# A Minibinder on a NUDIX Hydrolase, Residue by Residue

## The target and its site

The target is a NUDIX hydrolase, or possibly one domain of it. Enzymes of this family typically cleave nucleoside diphosphates linked to another group. The binder is an 83-residue helical minibinder.

Target sequence: MKYRRKGVSIIDTKKGILVCAIGDTYILPGGGARPWESRKRAAIRELFEETGLNTKKIKYLFKDVGIKWHDYKGRLVRNYSKVFLVDAVGIPRPSHEIRKIGYFNKKSKIKIGEGSKKIIEKYWNEFK

Starting design: DFEDEVQSLSDSDLMRLLIRLLKQYARLVAEDMVEDVDDDTLDALSDKIEAAVAEAQKRIGQNKPKFEAMYNANQYYYSKFKV

Computed backbone of the complex, before any changes:
């Protein structure tokens, strides 16, 4: 099984939690840590790459262990995420592979990934 | 000053240092998967690794075939943690 170390950013705005999408499904900004990169640094880097936002302040919140899933090569993968509350600066814009930026709140109609929804709900219930 | 220390090392000592740092980082990463390891501790070690890698790359660029052979023989430790 492949253990993917992931850094994930929660940016809590008046419009909702910042989320981004390559396709139809929105997820939290984030991605896998590089060799000898902490999941904190990965969260900062991926946020900038995906949205253009710079990190002003970052606070570790909690870890999340994703479900087991199979990638396109049939390898069993699991995301081991660190979740951070991020105070960001700048105007978010789609960048690199990201095509859309959105905001998730209780009234939102956007399709949110199950893993990201789990993380956001834990944030709302335990940390907000 | 860590950079100065690294720059003063023999080729063999630089390789030993780099391998030791990468092993230490791998151990801390494994601990961080189960417990909360301070990210500042991980990041401090990452900065040392980056300094040692930068010096190793510089020596390879100076046409040091003996050093390059040692570096390539240990490339498993370097590439194991790359994306």
């Amino acid at each position: 099984m492949k253990y993917r170390r992931k850094g994930v950013s929660i940016i809590d705005t008046k419009k909702g939690i910042l989320v981004c999408a390559i396709g139809d499904t929105y997820i939290l900004p984030g991605g896998g840590a590089r060799p000898w990169e902490s999941r904190k640094r990965a969260a900062i880097r991926e946020l900038f790459e995906e949205t253009g936002l710079n990190t002003k302040k970052i606070k570790y919140l909690f870890k999340d262990v994703g479900i087991k899933w199979h990638d396109y090569k049939g390898r069993l993968v699991r995301n081991y995420s660190k979740v951070f509350l991020v105070d960001a600066v700048g105007i978010p814009r789609p960048s690199h592979e990201i095509r859309k930026i959105g905001y998730f709140n209780k009234k939102s109609k956007i399709k949110i990934g199950e893993g990201s929804k789990k993380i956001i709900e834990k944030y709302w219930n335990e940390f907000k | 000053d860590f950079e100065d220390e690294v720059q003063s090392l023999s080729d063999s000592d630089l390789m030993r240092l780099l391998i030791r740092l990468l092993k230490q980082y791998a151990r801390l990463v494994a601990e961080d998967m189960v417990e909360d390891v301070d990210d500042d501790t991980l990041d401090a070690l990452s900065d040392k690794i980056e300094a040692a890698v930068a010096e190793a790359q510089k020596r390879i660029g100076q046409n040091k075939p003996k050093f390059e052979a040692m570096y390539n023989a240990n490339q498993y430790y370097y590439s194991k943690f790359k994306v």

The site on the target combines two kinds of surface. One is a loop, Pro35 to Ser38, where the Trp36 side chain offers a broad aromatic face. The other is strongly basic: Arg39, Lys40 and Arg41 begin a helix just after that loop, while Arg5, Lys63 and Lys82 sit on nearby strands with Tyr3, Tyr60 and Tyr80.

The starting design meets this surface mainly with helices 2 and 3. Its Leu22, Tyr25 and Ile49 rest against target Trp36, and its Asp32, Asp39, Asp40, Asp43 and Asp47 pair with basic target residues. Helix 4 adds Phe81 and Lys82 near the loop.

Both the structures and the outcomes below are computed: each verdict comes from a structure prediction model's view of the interface, not from a laboratory measurement. Each mutant is compared with the working design, the best one so far, and its changes are carried forward only if it is predicted to bind more strongly.

## Helix 4, helix 3 and the C-terminal tail

The first mutant places tyrosine at Gln75, on helix 4. It seems that this variant binds the target more strongly than the starting design, by prediction, so it becomes the working design. Gln75 had no steady contact with the target. Tyr75 lies against target Trp36 and hydrogen-bonds to it, and the binder's Ser79 now touches Trp36 too. A plausible reason is that an aromatic, partly polar side chain suits this surface better than glutamine does.

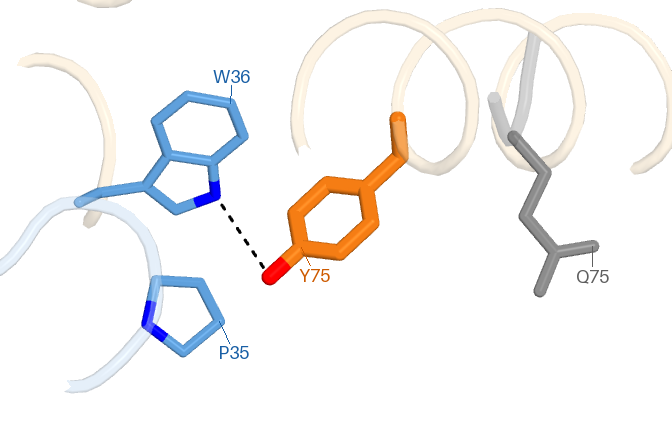
Tyrosine in place of Gln75, with the old side chain in gray, the new one in orange and target residues Pro35 and Trp36 in blue. Only one of the repeated predictions is pictured each time, with dashes for its possible hydrogen bonds; a bond that most other predictions lack is treated as absent in the text.

The next mutant has two changes: tyrosine in place of Asp47 on helix 3, and glutamine in place of Val83 in the C-terminal tail. Note on this pair: it is predicted to weaken affinity for the target, so the working design stands. Asp47 had a salt bridge with target Arg41, and Val83 sat against target Tyr3; neither replacement keeps a steady contact. The binder's Asp43 also loses its salt bridge with Arg41. Lost charge pairing may contribute, but the two changes cannot be separated.

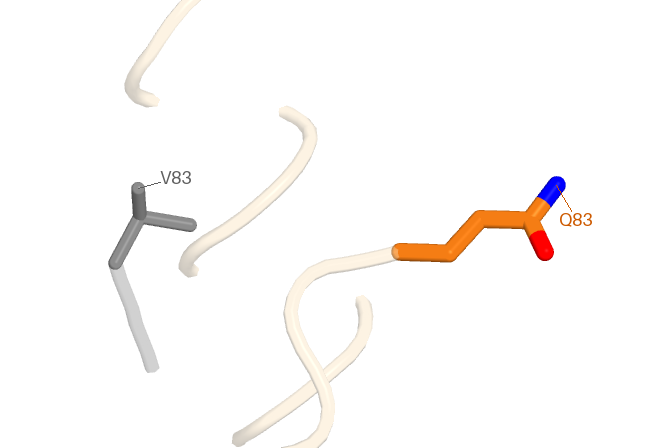
Glutamine in place of Val83, with no target residue close enough to be drawn.

Now alanine replaces Ser79, on helix 4. Against the working design, this change likely ties on predicted binding, and it is not carried forward. Ser79 touches target Trp36, and so does Ala79. The two side chains are similarly small, which may be why the exchange matters little.

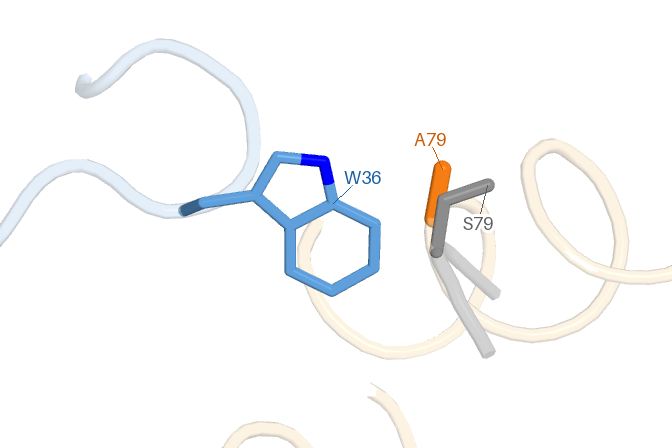
Alanine in place of Ser79, beside target Trp36.

## The middle of helix 2 and the loop before helix 4

This mutant puts arginine in place of Met33, on helix 2, and glutamate in place of Asp47, on helix 3. As a variant of the working design, it is predicted to be a far weaker binder of the target, and it is dropped. Met33 had rested against target Arg5 and Tyr80, and Asp47 had paired with target Arg41. The model places neither new side chain with confidence. Arginine brings positive charge close to Arg5, which may hurt, but the mutant does not show how much each change contributes.

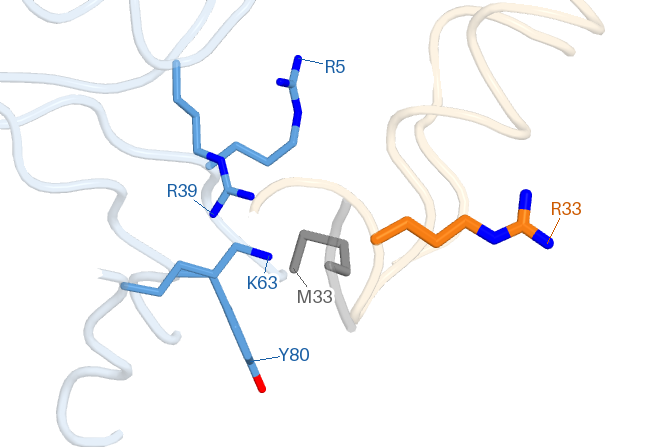
Arginine in place of Met33, near target residues Arg5, Arg39, Lys63 and Tyr80.

Next, isoleucine replaces Gln62, in the loop before helix 4. It seems that this variant binds the target more strongly than the working design, as modelled, and it becomes the new working design. Yet neither Gln62 nor Ile62 has a steady contact with the target. The differences lie elsewhere: the binder's Glu50 now hydrogen-bonds to and rests on target Trp36, and Val53 reaches it as well, while Tyr75 leaves Trp36 and Tyr25 loses its hydrogen bond to the backbone of target Glu37. These mixed shifts do not explain the gain.

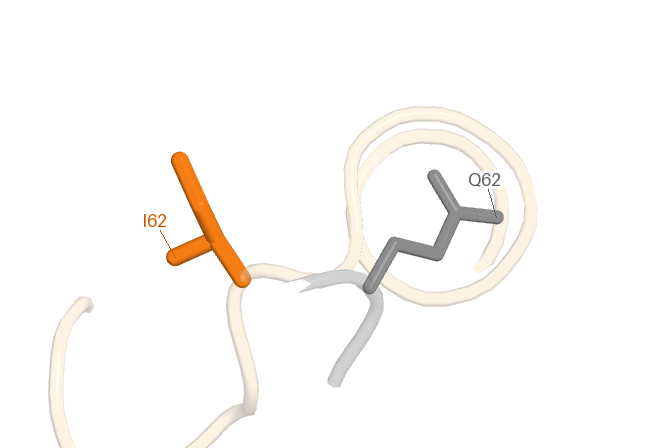
Isoleucine in place of Gln62, with no target residue close enough to be drawn.

## Asp43 and the basic helix

Glutamine takes the place of Asp43, on helix 3. Note on this change: it is predicted to weaken affinity for the target by a large margin, so the working design stays. Asp43 hydrogen-bonds to target Ser38 and forms salt bridges with target Lys40 and Arg41. Gln43 keeps the hydrogen bond and still lies against Arg41, but it has no charge with which to form the salt bridges. Binder Leu42 also loses its contact with Ser38. The missing negative charge is the likeliest reason.

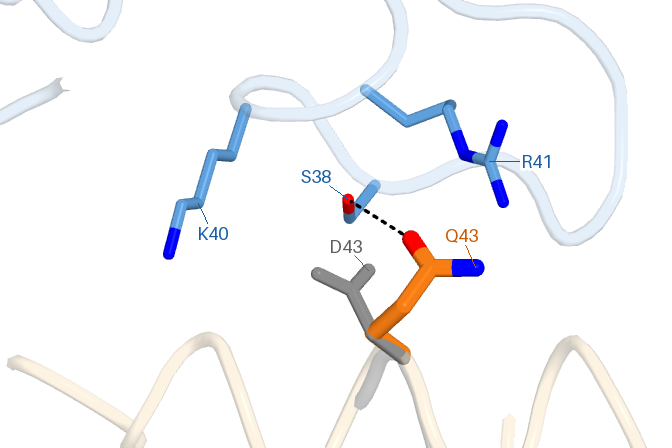
Glutamine in place of Asp43, facing target residues Ser38, Lys40 and Arg41.

## Asn72 and the N-terminus

Serine replaces Asn72, on helix 4. Against the working design, the change likely ties on predicted binding, and it is not kept. Asn72 only grazes target Pro35, and Ser72 has no steady contact at all, so there was probably little here to lose.

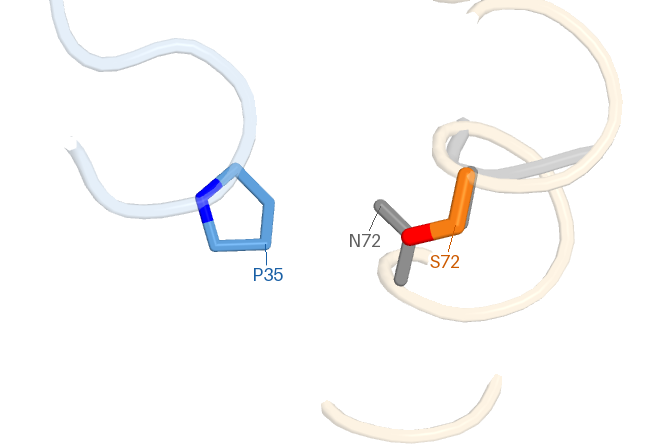
Serine in place of Asn72, near target Pro35.

Serine also replaces Asp1, at the binder's N-terminus. As a variant of the working design, this mutant is predicted to be an equally effective binder, and the working design is unchanged. Neither residue has a steady contact with the target. A negative charge seems to count for little when it lies away from the basic residues.

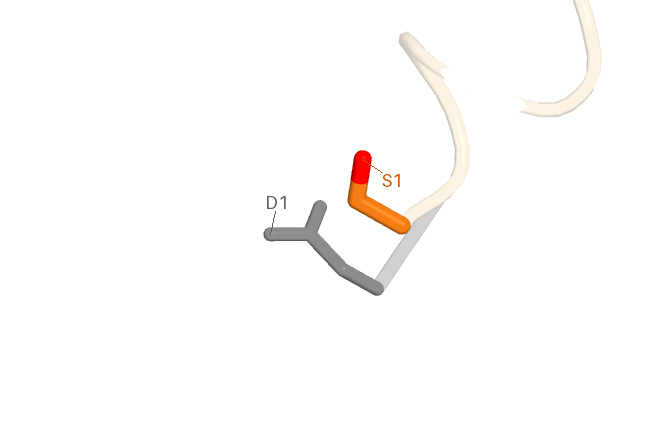
Serine in place of Asp1, with no target residue close enough to be drawn.

## Tyr71 over the Pro35–Trp36 loop

Methionine replaces Tyr71, on helix 4. It seems that this variant binds the target less strongly than the working design, by prediction, and it is set aside. Tyr71 rests against target Pro35 and Trp36, and Met71 still touches both. Binder Tyr25 even regains its hydrogen bond to the backbone of Glu37, though Val83 loses target Tyr3 and Tyr80. Perhaps the flat aromatic ring suits this loop better than a flexible chain.

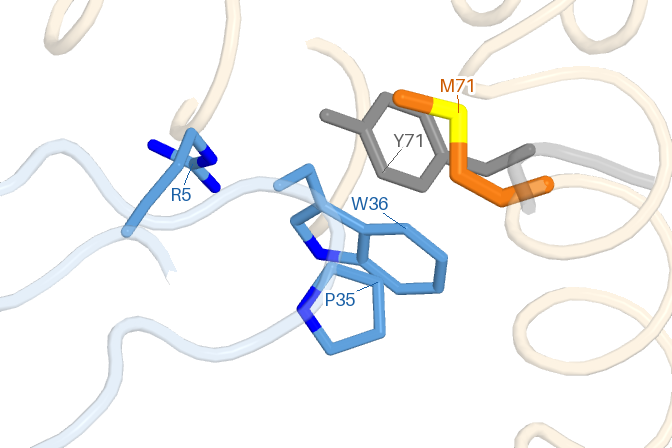
Methionine in place of Tyr71, with target residues Arg5, Pro35 and Trp36.

Leucine is tried at the same position, again in place of Tyr71. Note on this change: it too is predicted to weaken affinity for the target, and the working design stands. Leu71 keeps Pro35 but loses Trp36. As with methionine, Val83 leaves Tyr3 and Tyr80, while Tyr25 regains its bond to the Glu37 backbone; here Phe81 also reaches Tyr3. The result fits the same inference, that an aromatic side chain is favored here.

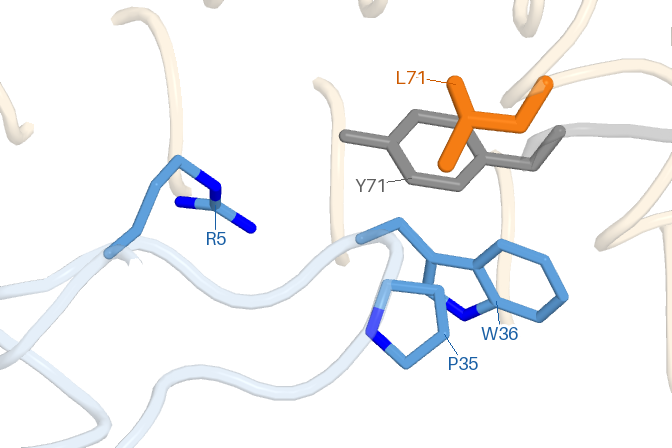
Leucine in place of Tyr71, with target residues Arg5, Pro35 and Trp36.

## Helices 2 and 3 around Trp36

This mutant combines glutamine in place of Asp32, on helix 2, with glutamine in place of Ser46, on helix 3. Against the working design, the pair likely loses on predicted binding, and by a wide margin, so neither change is kept. The backbone of Asp32 hydrogen-bonds to target Arg39 and Lys63, and its side chain forms salt bridges with Arg39 and Lys82; Gln32 keeps only faint contacts. Ser46 had bonded to the backbone of Trp36, whereas Gln46 turns to Arg41 and lies against Trp36. Nearby, Glu35 and Asp36 lose contacts with Lys63 and Tyr60. Loss of the charge at position 32 is a reasonable suspect, but the pair leaves it unproven.

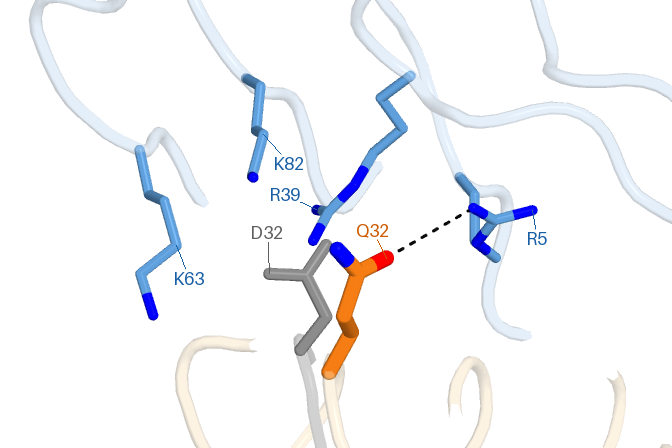
Glutamine in place of Asp32, near target residues Arg5, Arg39, Lys63 and Lys82.

Tyrosine replaces Ile49, on helix 3. As a variant of the working design, this mutant is predicted to be a weaker binder, and it is not carried forward. Both side chains rest on target Trp36. However, Glu50 loses its contacts with Trp36, and Asp43 loses its salt bridge with Lys40. Tyrosine's larger size may disturb these neighbors.

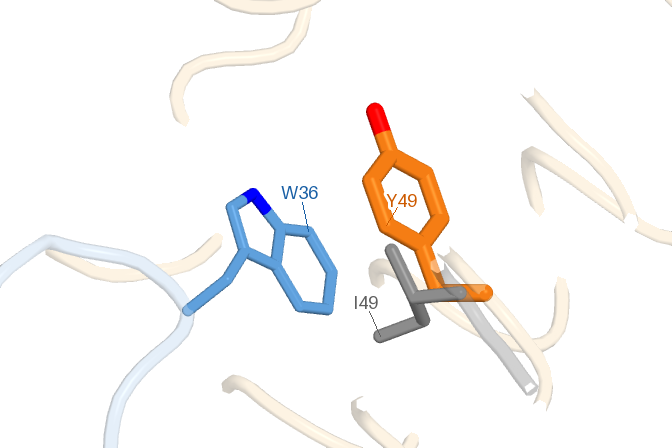
Tyrosine in place of Ile49, beside target Trp36.

Phenylalanine replaces Tyr25, on helix 2. It seems that this variant binds the target about as strongly as the working design, by prediction, and the working design remains as it was. Tyr25 lies on target Trp36 and hydrogen-bonds to the backbone of Ser38. Phe25 gives up that bond, keeps Trp36 and adds contact with Glu37. The aromatic ring probably matters more here than the hydroxyl.

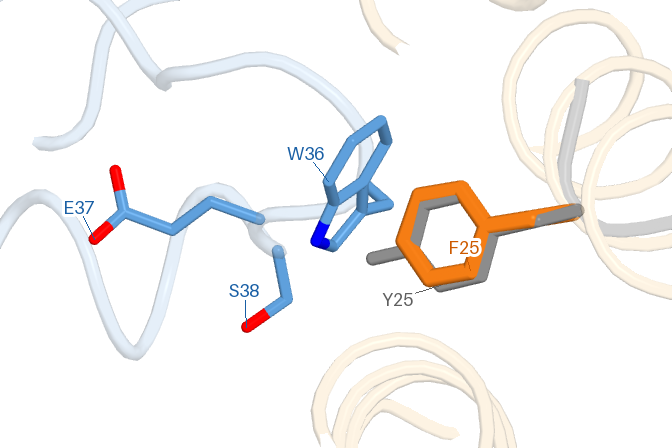
Phenylalanine in place of Tyr25, with target residues Trp36, Glu37 and Ser38.

Arginine is tried at the same position, in place of Tyr25. Note on this change: it is predicted to weaken affinity for the target greatly, and it is dropped. Arg25 still touches Trp36 but loses the bond to Ser38. Leu22 also leaves Trp36, and the backbones of Asp32 and Glu35 lose their hydrogen bonds to Lys63, though a few new polar contacts form. A positive charge in place of an aromatic ring probably suits this largely basic site poorly.

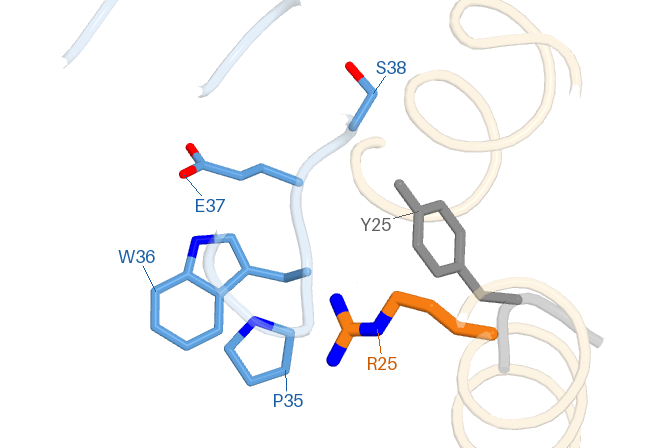
Arginine in place of Tyr25, with target residues Pro35, Trp36, Glu37 and Ser38.

## Asp43 with nonpolar side chains

Alanine replaces Asp43, on helix 3. Against the working design, this change likely loses on predicted binding, again by a large margin, and it is not kept. Ala43 only brushes target Ser38 and Arg41, without the hydrogen bond or the salt bridges to Lys40 and Arg41. As with glutamine, the absent negative charge is the likely reason.

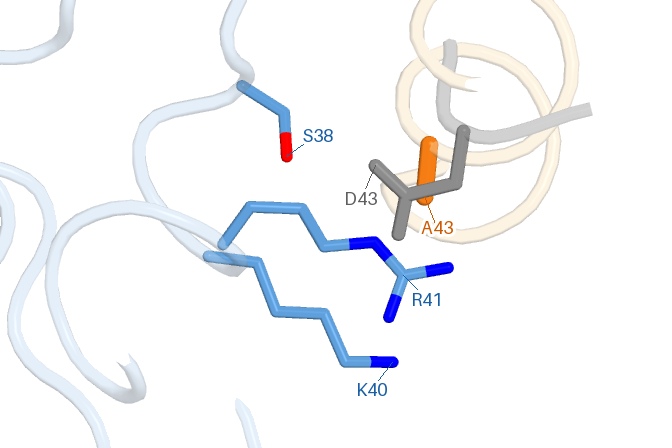
Alanine in place of Asp43, with target residues Ser38, Lys40 and Arg41.

Leucine follows at the same position, in place of Asp43. As a variant of the working design, it is predicted to be a far weaker binder, and the working design stands. The model does not place Leu43 with confidence, so its contacts cannot be read. Still, greasy bulk without charge appears to be no substitute for aspartate beside Lys40 and Arg41.

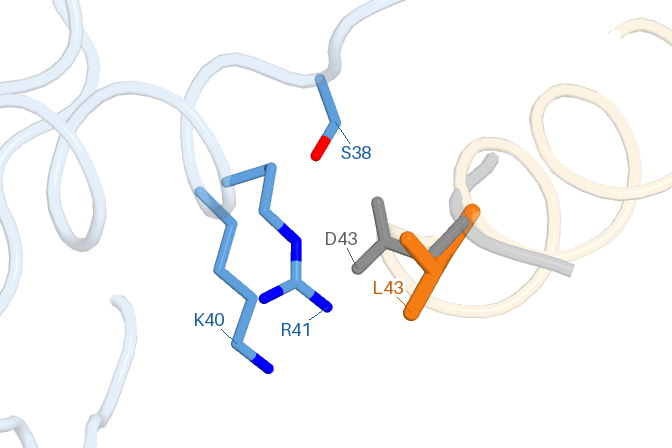
Leucine in place of Asp43, with target residues Ser38, Lys40 and Arg41.

## Helix 2 and the edge of helix 4

Two changes on helix 2 come together: phenylalanine in place of Tyr25 and leucine in place of Met33. It seems that this variant binds the target more strongly than the working design, as modelled, and it becomes the new working design. Phe25 again rests on target Trp36 and Glu37. Leu33 keeps target Tyr80 but gives up the contact Met33 had with Arg5. Since phenylalanine alone made no predicted difference, the gain depends on leucine, either by itself or in combination. The contacts do not say why.

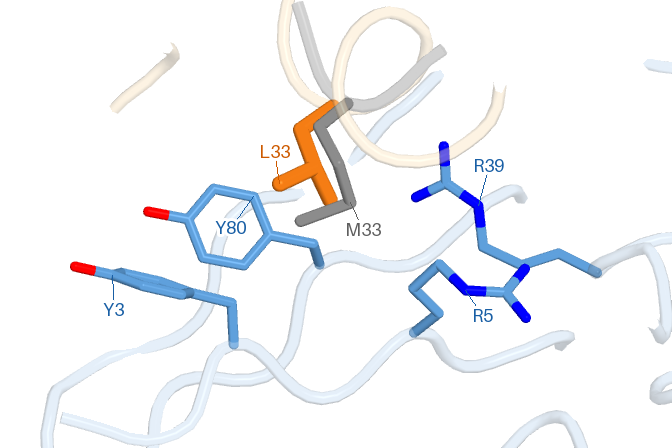
Leucine in place of Met33, with target residues Tyr3, Arg5, Arg39 and Tyr80.

The next mutant has aspartate in place of Ser46, on helix 3, and serine in place of Glu68, on helix 4. Note on this pair: it is predicted to weaken affinity for the target by a large margin, and neither change is kept. Ser46 bonds to the backbone of Trp36, and Glu68 lies against Pro35 and Trp36. Neither replacement is placed with confidence, so the loss cannot be assigned to one change or explained by contacts.

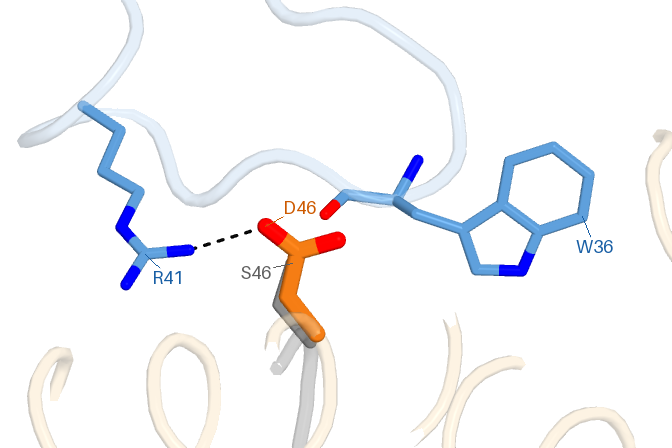
Aspartate in place of Ser46, with target residues Trp36 and Arg41.

Leucine replaces Lys64, on helix 4. Against the working design, the change likely ties on predicted binding, so it is not carried forward. Lys64 only skims target Trp36, while Leu64 rests on it more fully. The added nonpolar contact brings no predicted gain, perhaps because Trp36 is already well covered.

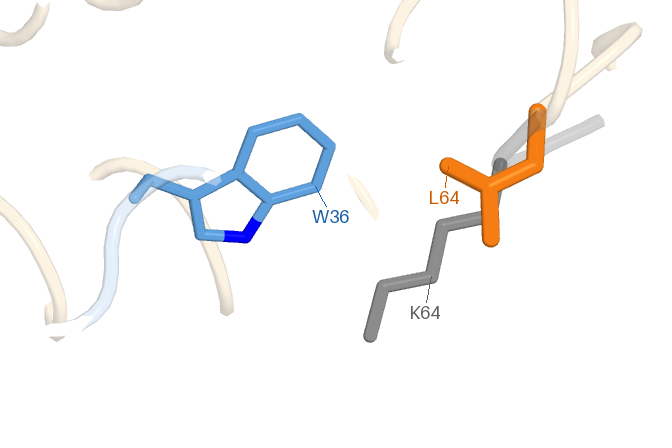
Leucine in place of Lys64, beside target Trp36.

## The finished interface

The best design carries four changes from the start: Phe25, Leu33, Ile62 and Tyr75. It is predicted to bind far more strongly than the starting design, and its modelled interface is confident. Tyr75 now rests on target Tyr3 and Arg5 and hydrogen-bonds to the backbone of Tyr3.

Final design: DFEDEVQSLSDSDLMRLLIRLLKQFARLVAEDLVEDVDDDTLDALSDKIEAAVAEAQKRIGINKPKFEAMYNANYYYYSKFKV

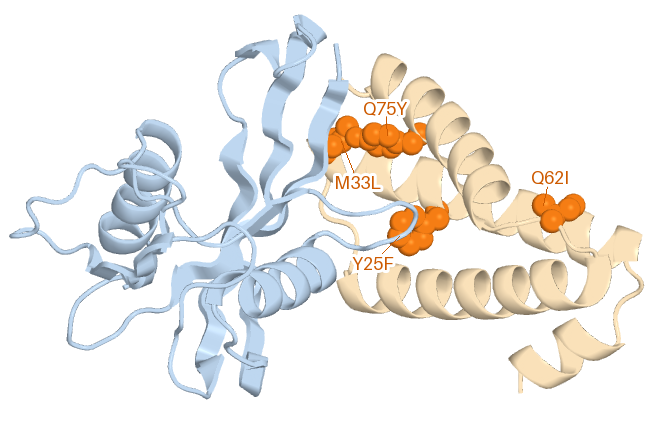
The whole final complex, with the target in pale blue, the binder in pale orange and the side chains that differ from the start as orange spheres.

## What this target wants from a binder

The predictions favor two things at once: a nonpolar, largely aromatic cover for Trp36 and negative charge facing the basic residues.

For the cover, position 25 wants an aromatic ring; tyrosine and phenylalanine are predicted to be equivalent there, and arginine is much worse. Position 71 favors tyrosine over methionine or leucine, and position 49 favors isoleucine over the larger tyrosine. Tyrosine at 75 is favored over glutamine, although its partners shift as the design changes.

For the charge, Asp43 is the clearest case. Glutamine, alanine and leucine are all predicted to be far worse, so a hydrogen bond or nonpolar bulk alone does not replace its pairing with Lys40 and Arg41. Asp32 and Asp47 also pair with basic target residues and look worth keeping, but they were changed only alongside other residues. The same doubt covers Ser46, Glu68 and Val83.

Leucine at 33 is promising, though it was tested only together with Phe25. Isoleucine at 62 helps by prediction without touching the target, a reminder that contacts do not account for everything. Positions 1, 64, 72 and 79 tolerate the changes tried. What to avoid is new positive charge facing this basic site, and the loss of aspartate at 43.